Side-chain swaps in a nanobody directed at a DUF6966 protein

The binder covered a largely helical surface of a DUF6966 domain-containing protein from Gammaproteobacteria, where glutamates and basic residues lay among aliphatic side chains, next to the amino terminus. The sequence used may be only one domain of that protein.

Target: MNRYESAVLILEEMATLLDMAGIQGWAESLRRVGSYNESEASVLYNTVLGMYGGSGSLSDIVLYHNGELLKEENNKFDELRSKLYLLCR

Starting nanobody: QVKLEESGGGSVQTGGSLRLTCAASGRPLSDYAVGWFRQAPGKEREFVSGITRSGRRSGYADSVKGRFTISRDNAKNTVDLQMNSLKPEDTAIYYCAANRELILDDEPEEYDYWGQGTQVTVSS

This is the structural model for those sequences.
Amino acid sequence: MNRYESAVLILEEMATLLDMAGIQGWAESLRRVGSYNESEASVLYNTVLGMYGGSGSLSDIVLYHNGELLKEENNKFDELRSKLYLLCR
Amino acid sequence: QVKLEESGGGSVQTGGSLRLTCAASGRPLSDYAVGWFRQAPGKEREFVSGITRSGRRSGYADSVKGRFTISRDNAKNTVDLQMNSLKPEDTAIYYCAANRELILDDEPEEYDYWGQGTQVTVSS
Repeated sequence: MNRYESAVLILEEMATLLDMAGIQGWAESLRRVGSYNESEASVLYNTVLGMYGGSGSLSDIVLYHNGELLKEENNKFDELRSKLYLLCR
Repeated sequence: QVKLEESGGGSVQTGGSLRLTCAASGRPLSDYAVGWFRQAPGKEREFVSGITRSGRRSGYADSVKGRFTISRDNAKNTVDLQMNSLKPEDTAIYYCAANRELILDDEPEEYDYWGQGTQVTVSS
């Protein structure tokens, strides 16, 4: 898979984890960015990079369900968050 | 837990088409990301295509891009691989696999559940 395709897949999988945690606003935001076409890949990468950093950013998200930490899901979200940053930088 | 069975393999000539089906039982396949892998004689198992749990996104190996299409049908509990413009290089055993960690990946070691495989043979 190429860089664009990998980023779009990661965005969708992160959005799925966010849905499981009830963080619908972020899930919707990631899916909206994932809707860029391959010809718009540079816009996709720059938009994603803007989501990292600052208080309340993608970097600060922790996944809970019914008040309980989603341990495995957080580990996977952390892995995907790191891969996505590296792909888009 | 989930049990996977591939079907639709066979022999075709170069330029032909086949449709592979991965049928699941035991659990809804909609709970998993699903990948297709293939293994030719003397080669390592390689990623062919995959589809996210949501079904909203798909990935393809460069060697099959534009020729193969993956799709899922949650009502049938299946994932299909439509293979067009087949080449002798596509000759392999094709496996479907499910990732119980809900994440699509192109690495075979990330998948917990595997079918037994179906042979695809493409002749000149």

Residues were numbered sequentially along each chain, not by an antibody scheme. All structures and binding outcomes were predictions, with no laboratory measurement behind them. Each variant was made from, and compared with, the best design so far, called the baseline. Swapped residues always belonged to the binder.

1. Arg57 in CDR2 was swapped to Leu, and Leu104 in CDR3 to Phe. The arginine had lain against target Val8 and Glu12 and hydrogen-bonded to the Gly34 backbone; the leucine had touched target Leu9 and bonded through its backbone to Glu13. As a result of the swaps, predicted affinity fell. No reliable pose emerged. Leucine could not donate the side-chain hydrogen bond, but either swap might have been responsible.

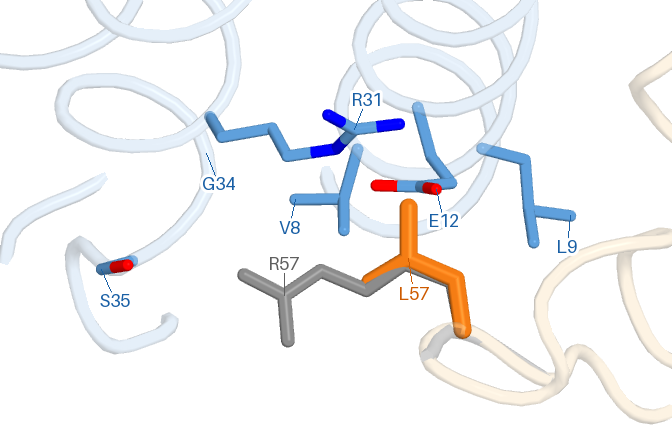
Arg57 to Leu, overlaid on the baseline pose near target Val8, Glu12 and Gly34, with the old side chain gray, the new one orange and target residues blue. Only one of the repeated predictions is pictured each time, with dashes for its possible hydrogen bonds; the text goes by what most predictions agree on, which may be fewer bonds.

2. Arg57 and Leu104, which had met target Val8 and Leu9 respectively, were both swapped to Tyr. The prediction was a far worse binder. Its placement was uncertain; rigid rings may have fitted poorly where flexible chains had been.

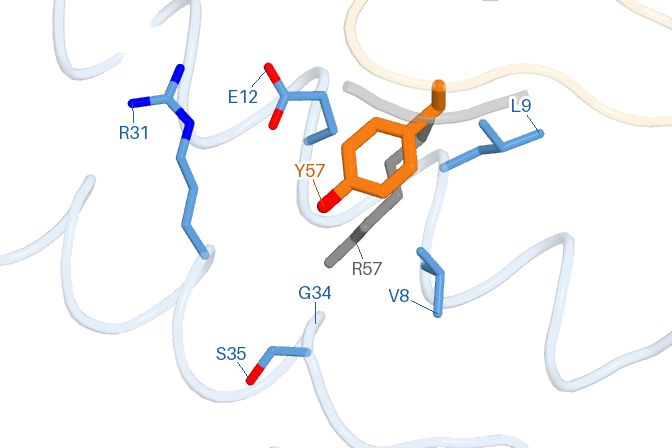
Arg57 to Tyr beside target Val8, Glu12 and Gly34.

3. Arg53 in CDR2, resting on target Thr16, became Asn, and Glu101 in CDR3, salt-bridged to target Lys76, became Arg. The computed binding outlook was strongly negative. No dependable complex formed. Reversing the charge facing Lys76 was a plausible cause, as was shortening residue 53.

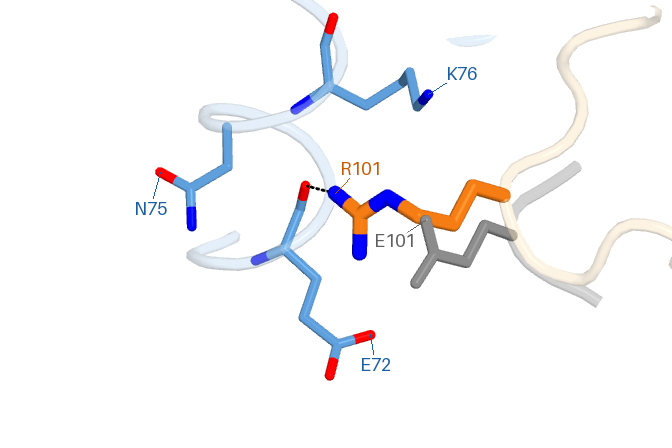
Glu101 to Arg near target Glu72, Asn75 and Lys76.

4. Arg57 to Leu was tested alone, replacing the side chain that had reached target Val8, Glu12 and Gly34. Predicted affinity dropped as a result. The pose was again unresolved, so this swap sufficed to do harm, probably by removing a hydrogen-bond donor and a positive charge beside Glu12.

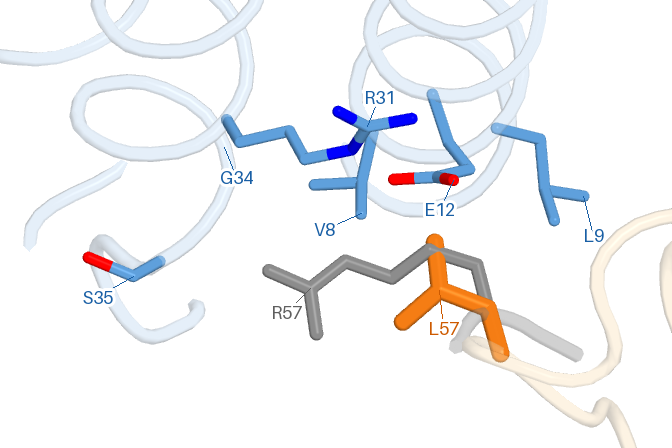
Arg57 to Leu among target Val8, Glu12 and Gly34.

5. Arg57, the partner of target Val8, Glu12 and Gly34, was swapped to Lys, and Ser58, which grazed target Leu9, to Ala. Together they gave a better predicted binder, which became the baseline. Both new residues kept the old contacts, lysine retaining the charge and the bond to Gly34. Binder Arg53 gained a salt bridge to Glu13 and Leu104 reached Ile10, while Ile103 left Lys76 and Asp106 left Met1. The benefit may have come from this resettling and could not be assigned to either swap.

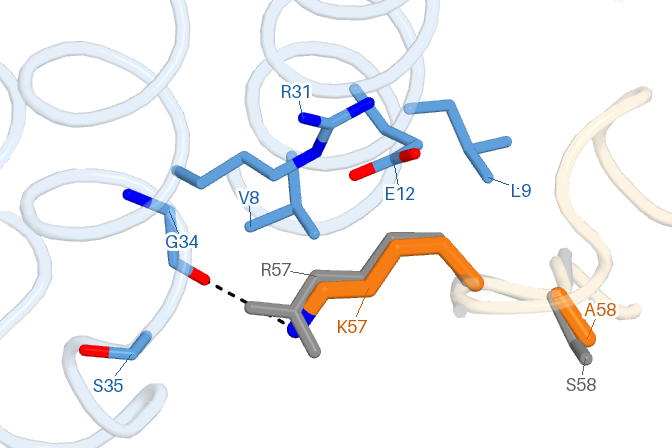
Arg57 to Lys and Ser58 to Ala near target Val8, Leu9, Glu12 and Gly34.

6. Arg53, now paired with target Glu13, went to Phe, and Lys57, bonded to target Gly34, returned to Arg. Binding was expected to be much weaker. No trustworthy pose was found. Since the starting design had accommodated Arg57, the loss of charge at 53 was the likelier cause.

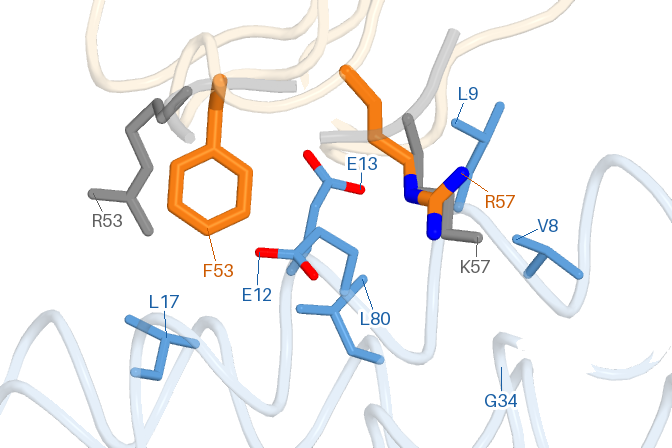
Arg53 to Phe and Lys57 to Arg near target Val8, Glu12, Glu13 and Gly34.

7. Lys57, lying along target Val8 and Glu12, was swapped to Ile, and Leu104, against target Ile10, to Phe. The swaps cost a great deal of predicted affinity. The binder had no settled position. Isoleucine, like leucine, lacked a donor for Gly34, and the ring may have added crowding.

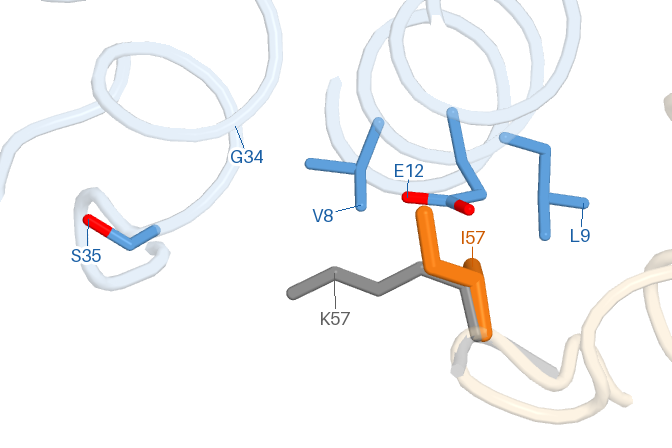
Lys57 to Ile, overlaid on the baseline pose by target Val8, Glu12 and Gly34.

8. Arg100 in CDR3, salt-bridged to target Glu72, was swapped to Lys. The modelled result was no real change in binding, and the baseline stood. Lys100 only brushed Lys76, while binder Phe47 left Met1, Leu104 left Ile10, and Asp62 moved away from the like-charged Glu5. The bridge seemed dispensable, unless relief of that repulsion offset its loss.

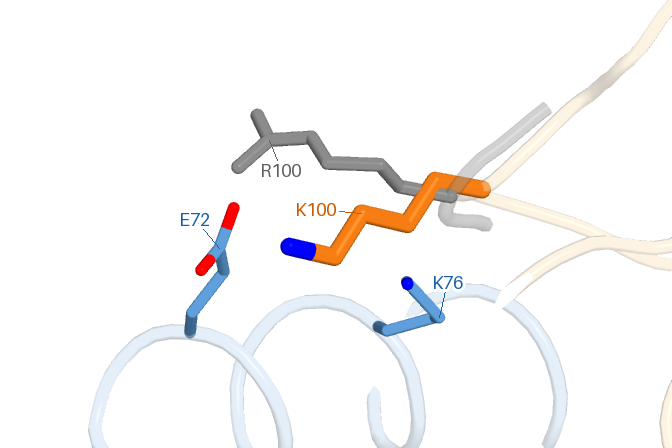
Arg100 to Lys between target Glu72 and Lys76.

9. Lys57, bonded to target Gly34, became Arg, and Leu104, touching target Ile10, became Phe. The predicted outlook was sharply negative. The complex could not be placed reliably. With charge retained at 57, suspicion fell on bulk at 104, although the ring was not tested alone.

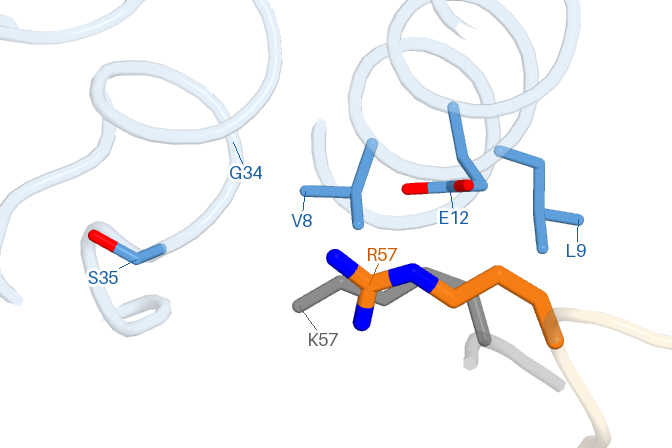
Lys57 to Arg alongside target Val8, Glu12 and Gly34.

10. Thr52 in CDR2, which leaned on target Glu12, was swapped to Ser, and Leu104, beside target Ile10, to Tyr. Computed affinity fell steeply as a result. Once more an aromatic residue at 104 accompanied an indeterminate pose, though losing the threonine methyl may also have mattered.

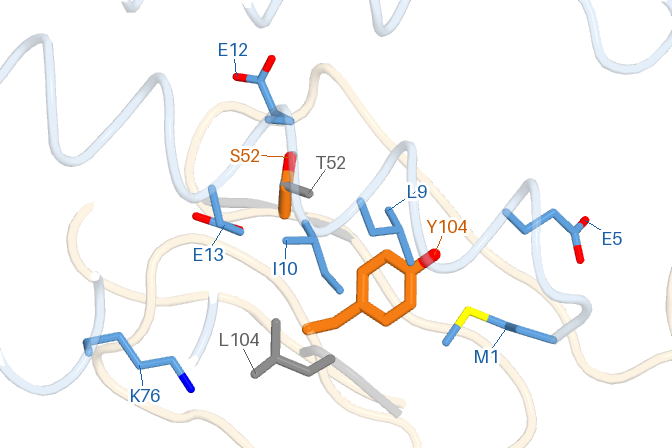
Thr52 to Ser and Leu104 to Tyr, overlaid on the baseline pose near target Leu9, Ile10 and Glu12.

11. Arg53, bridged to target Glu13, went to Lys, and Glu101, against target Lys76 but near the like-charged Glu79, went to Gln. The variant was predicted to bind about equally well and was not adopted. Lys53 bonded to Glu13 through its backbone, and Gln101 contacted Leu17 and Lys76. Reduced repulsion may have balanced the lost salt bridge.

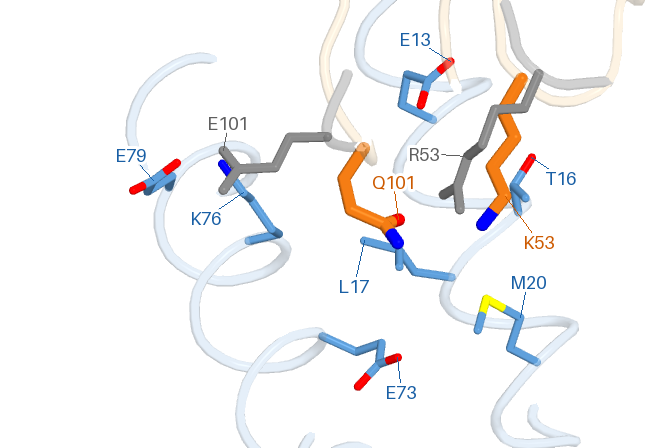
Arg53 to Lys and Glu101 to Gln near target Glu13, Leu17, Lys76 and Glu79.

12. Arg56 in CDR2 was swapped to Trp. It had formed a salt bridge with target Glu12 while lying against the like-charged Arg31. The binding forecast was strongly unfavorable. No credible pose remained, suggesting that pairing with Glu12 outweighed repulsion from Arg31, or that the indole was too large.

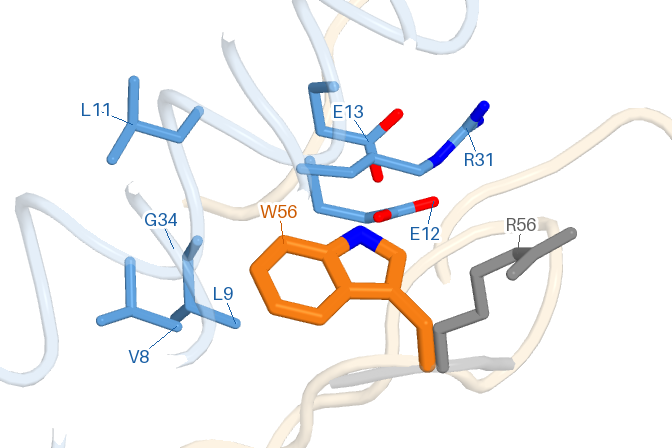
Arg56 to Trp, overlaid on the baseline pose by target Glu12 and Arg31.

13. In CDR3, Leu102, resting on target Leu80, became Ala, and Ile103, in marginal contact with target Leu9, became Leu. As a result, predicted affinity rose, and this variant became the baseline. Ala102 merely skimmed Glu13, whereas Leu103 nestled against Ile10 and Leu80. Binder Arg53 regained Thr16 and Asp106 regained Met1; Phe47 left Met1, Glu101 stopped lying against Lys76, and Asp62 withdrew from Glu5. Trimming residue 102 may have let its neighbor fill the hydrophobic patch, but the swaps were not separated.

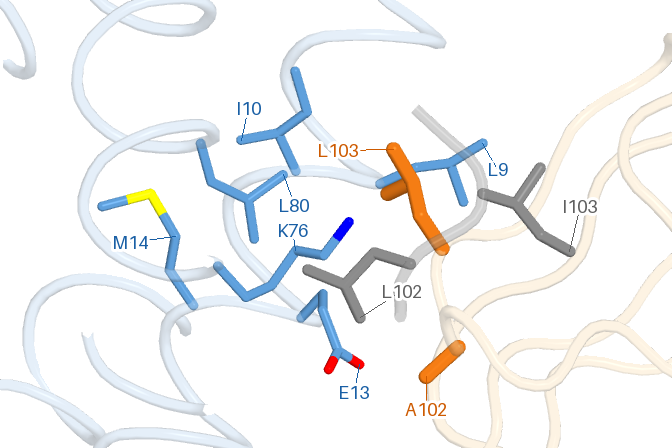
Leu102 to Ala and Ile103 to Leu near target Ile10, Glu13 and Leu80.

14. Leu103, seated on target Ile10 and Leu80, was swapped to Tyr. This made a worse predicted binder. Tyrosine kept Leu80 but traded Ile10 for Lys83. Binder Arg53 lost Thr16 and exchanged its Glu13 salt bridge for a backbone hydrogen bond, and Glu101 approached Glu79. The ring apparently missed part of the patch and shifted the neighboring contacts.

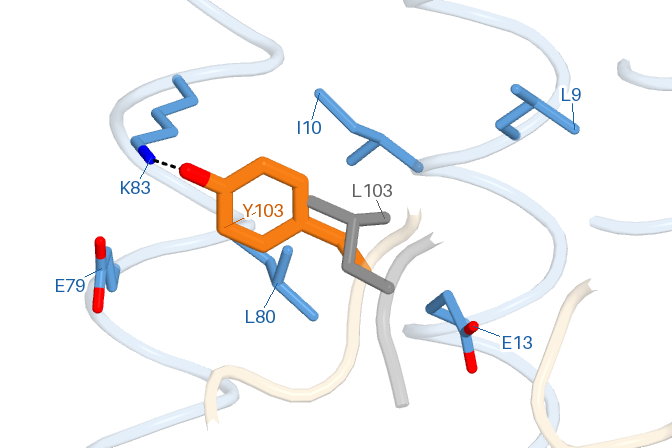
Leu103 to Tyr near target Ile10, Leu80 and Lys83.

15. Leu104, then touching target Leu9, was swapped to Val. The predicted outlook was positive, and the swap entered the baseline. Valine contacted both Met1 and Leu9. Binder Phe47 returned to Met1, Thr52 reached Leu9, and the Tyr60 backbone bonded to Glu5. A smaller side chain probably allowed a closer approach, consistent with the poor showing of variants with rings here.

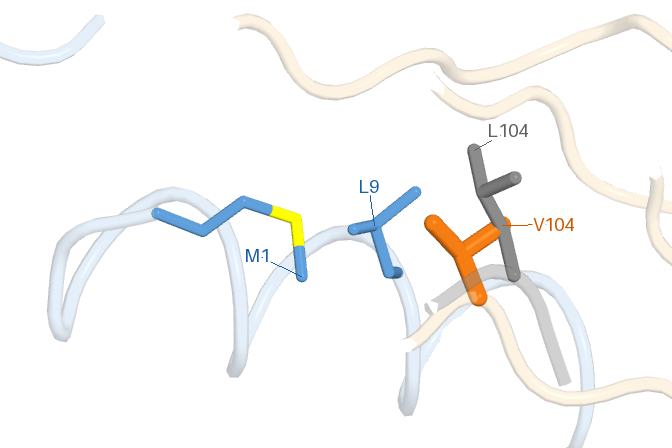
Leu104 to Val beside target Met1 and Leu9.

16. Leu103, spanning target Ile10 and Leu80, went to Pro, and Asp106 in CDR3, which touched target Met1 and bonded to its backbone, went to Glu. Modelled affinity declined greatly as a result. Glu106 preserved the Met1 contacts, but Pro103 lost Ile10. Binder Glu101 and Glu110 came near target Glu73 and Glu79 respectively, and Ser54 sat less snugly on Glu12. Proline may have distorted the loop, though the longer acid could have contributed.

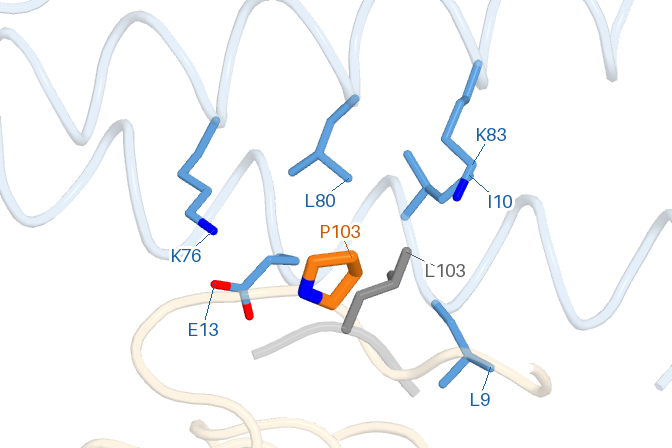
Leu103 to Pro near target Ile10 and Leu80.

17. Ser54 in CDR2, which touched and hydrogen-bonded to target Glu12, was swapped to Pro. The prediction was a much poorer binder, leaving the baseline unchanged. Proline still touched Glu12 but made no hydrogen bond, and binder Arg53 lost Thr16. Having neither a hydroxyl nor a backbone NH, proline probably left the carboxylate less well satisfied.

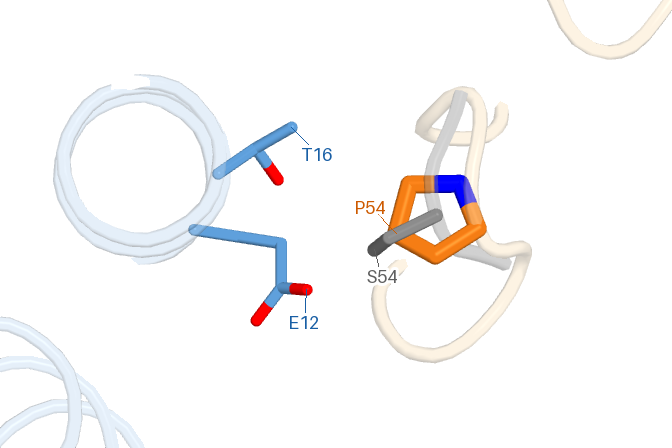
Ser54 to Pro next to target Glu12 and Thr16.

The best design was variant 15, carrying Arg57 to Lys, Ser58 to Ala, Leu102 to Ala, Ile103 to Leu and Leu104 to Val. It was predicted to bind far better than the starting nanobody, with a confidently modelled interface.

Final nanobody: QVKLEESGGGSVQTGGSLRLTCAASGRPLSDYAVGWFRQAPGKEREFVSGITRSGRKAGYADSVKGRFTISRDNAKNTVDLQMNSLKPEDTAIYYCAANREALVDDEPEEYDYWGQGTQVTVSS

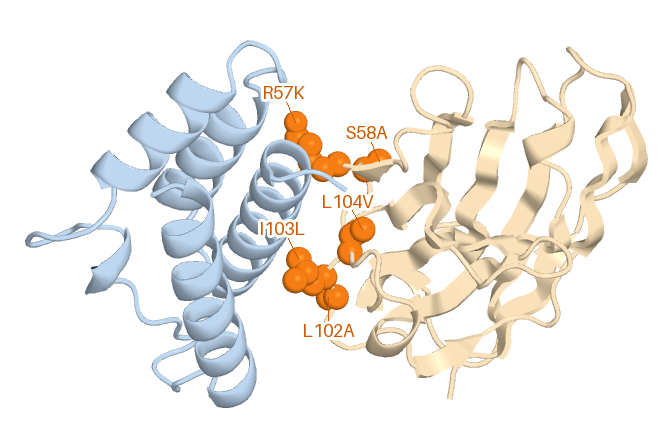
The final complex, with the target pale blue, the binder pale orange and the side chains that differ from the start as orange spheres.

The predictions favored a polar, positively charged CDR2 facing target Glu12 and Glu13. Arg53 and Arg56 supplied salt bridges, Ser54 a small hydrogen-bond donor, and Lys57 a flexible chain that crossed Val8 to reach the Gly34 backbone. In CDR3 they favored modest aliphatic residues: Leu103 on target Ile10 and Leu80, accompanied by Ala102, and Val104 on target Met1 and Leu9.

Around this core, binder Phe47 and Asp106 held Met1, Tyr60 and Lys65 engaged Glu5, and Glu101 paired with Lys76. Lysine at 100, or at 53 together with Gln101, was tolerated. The predictions disfavored hydrophobic replacements for the basic CDR2 residues, aromatic rings at 103 or 104, and proline at 54, as well as the variants containing Pro103 or Arg101. The evidence was firmest for Leu57, Trp56, Tyr103 and Pro54, each of which was tested alone.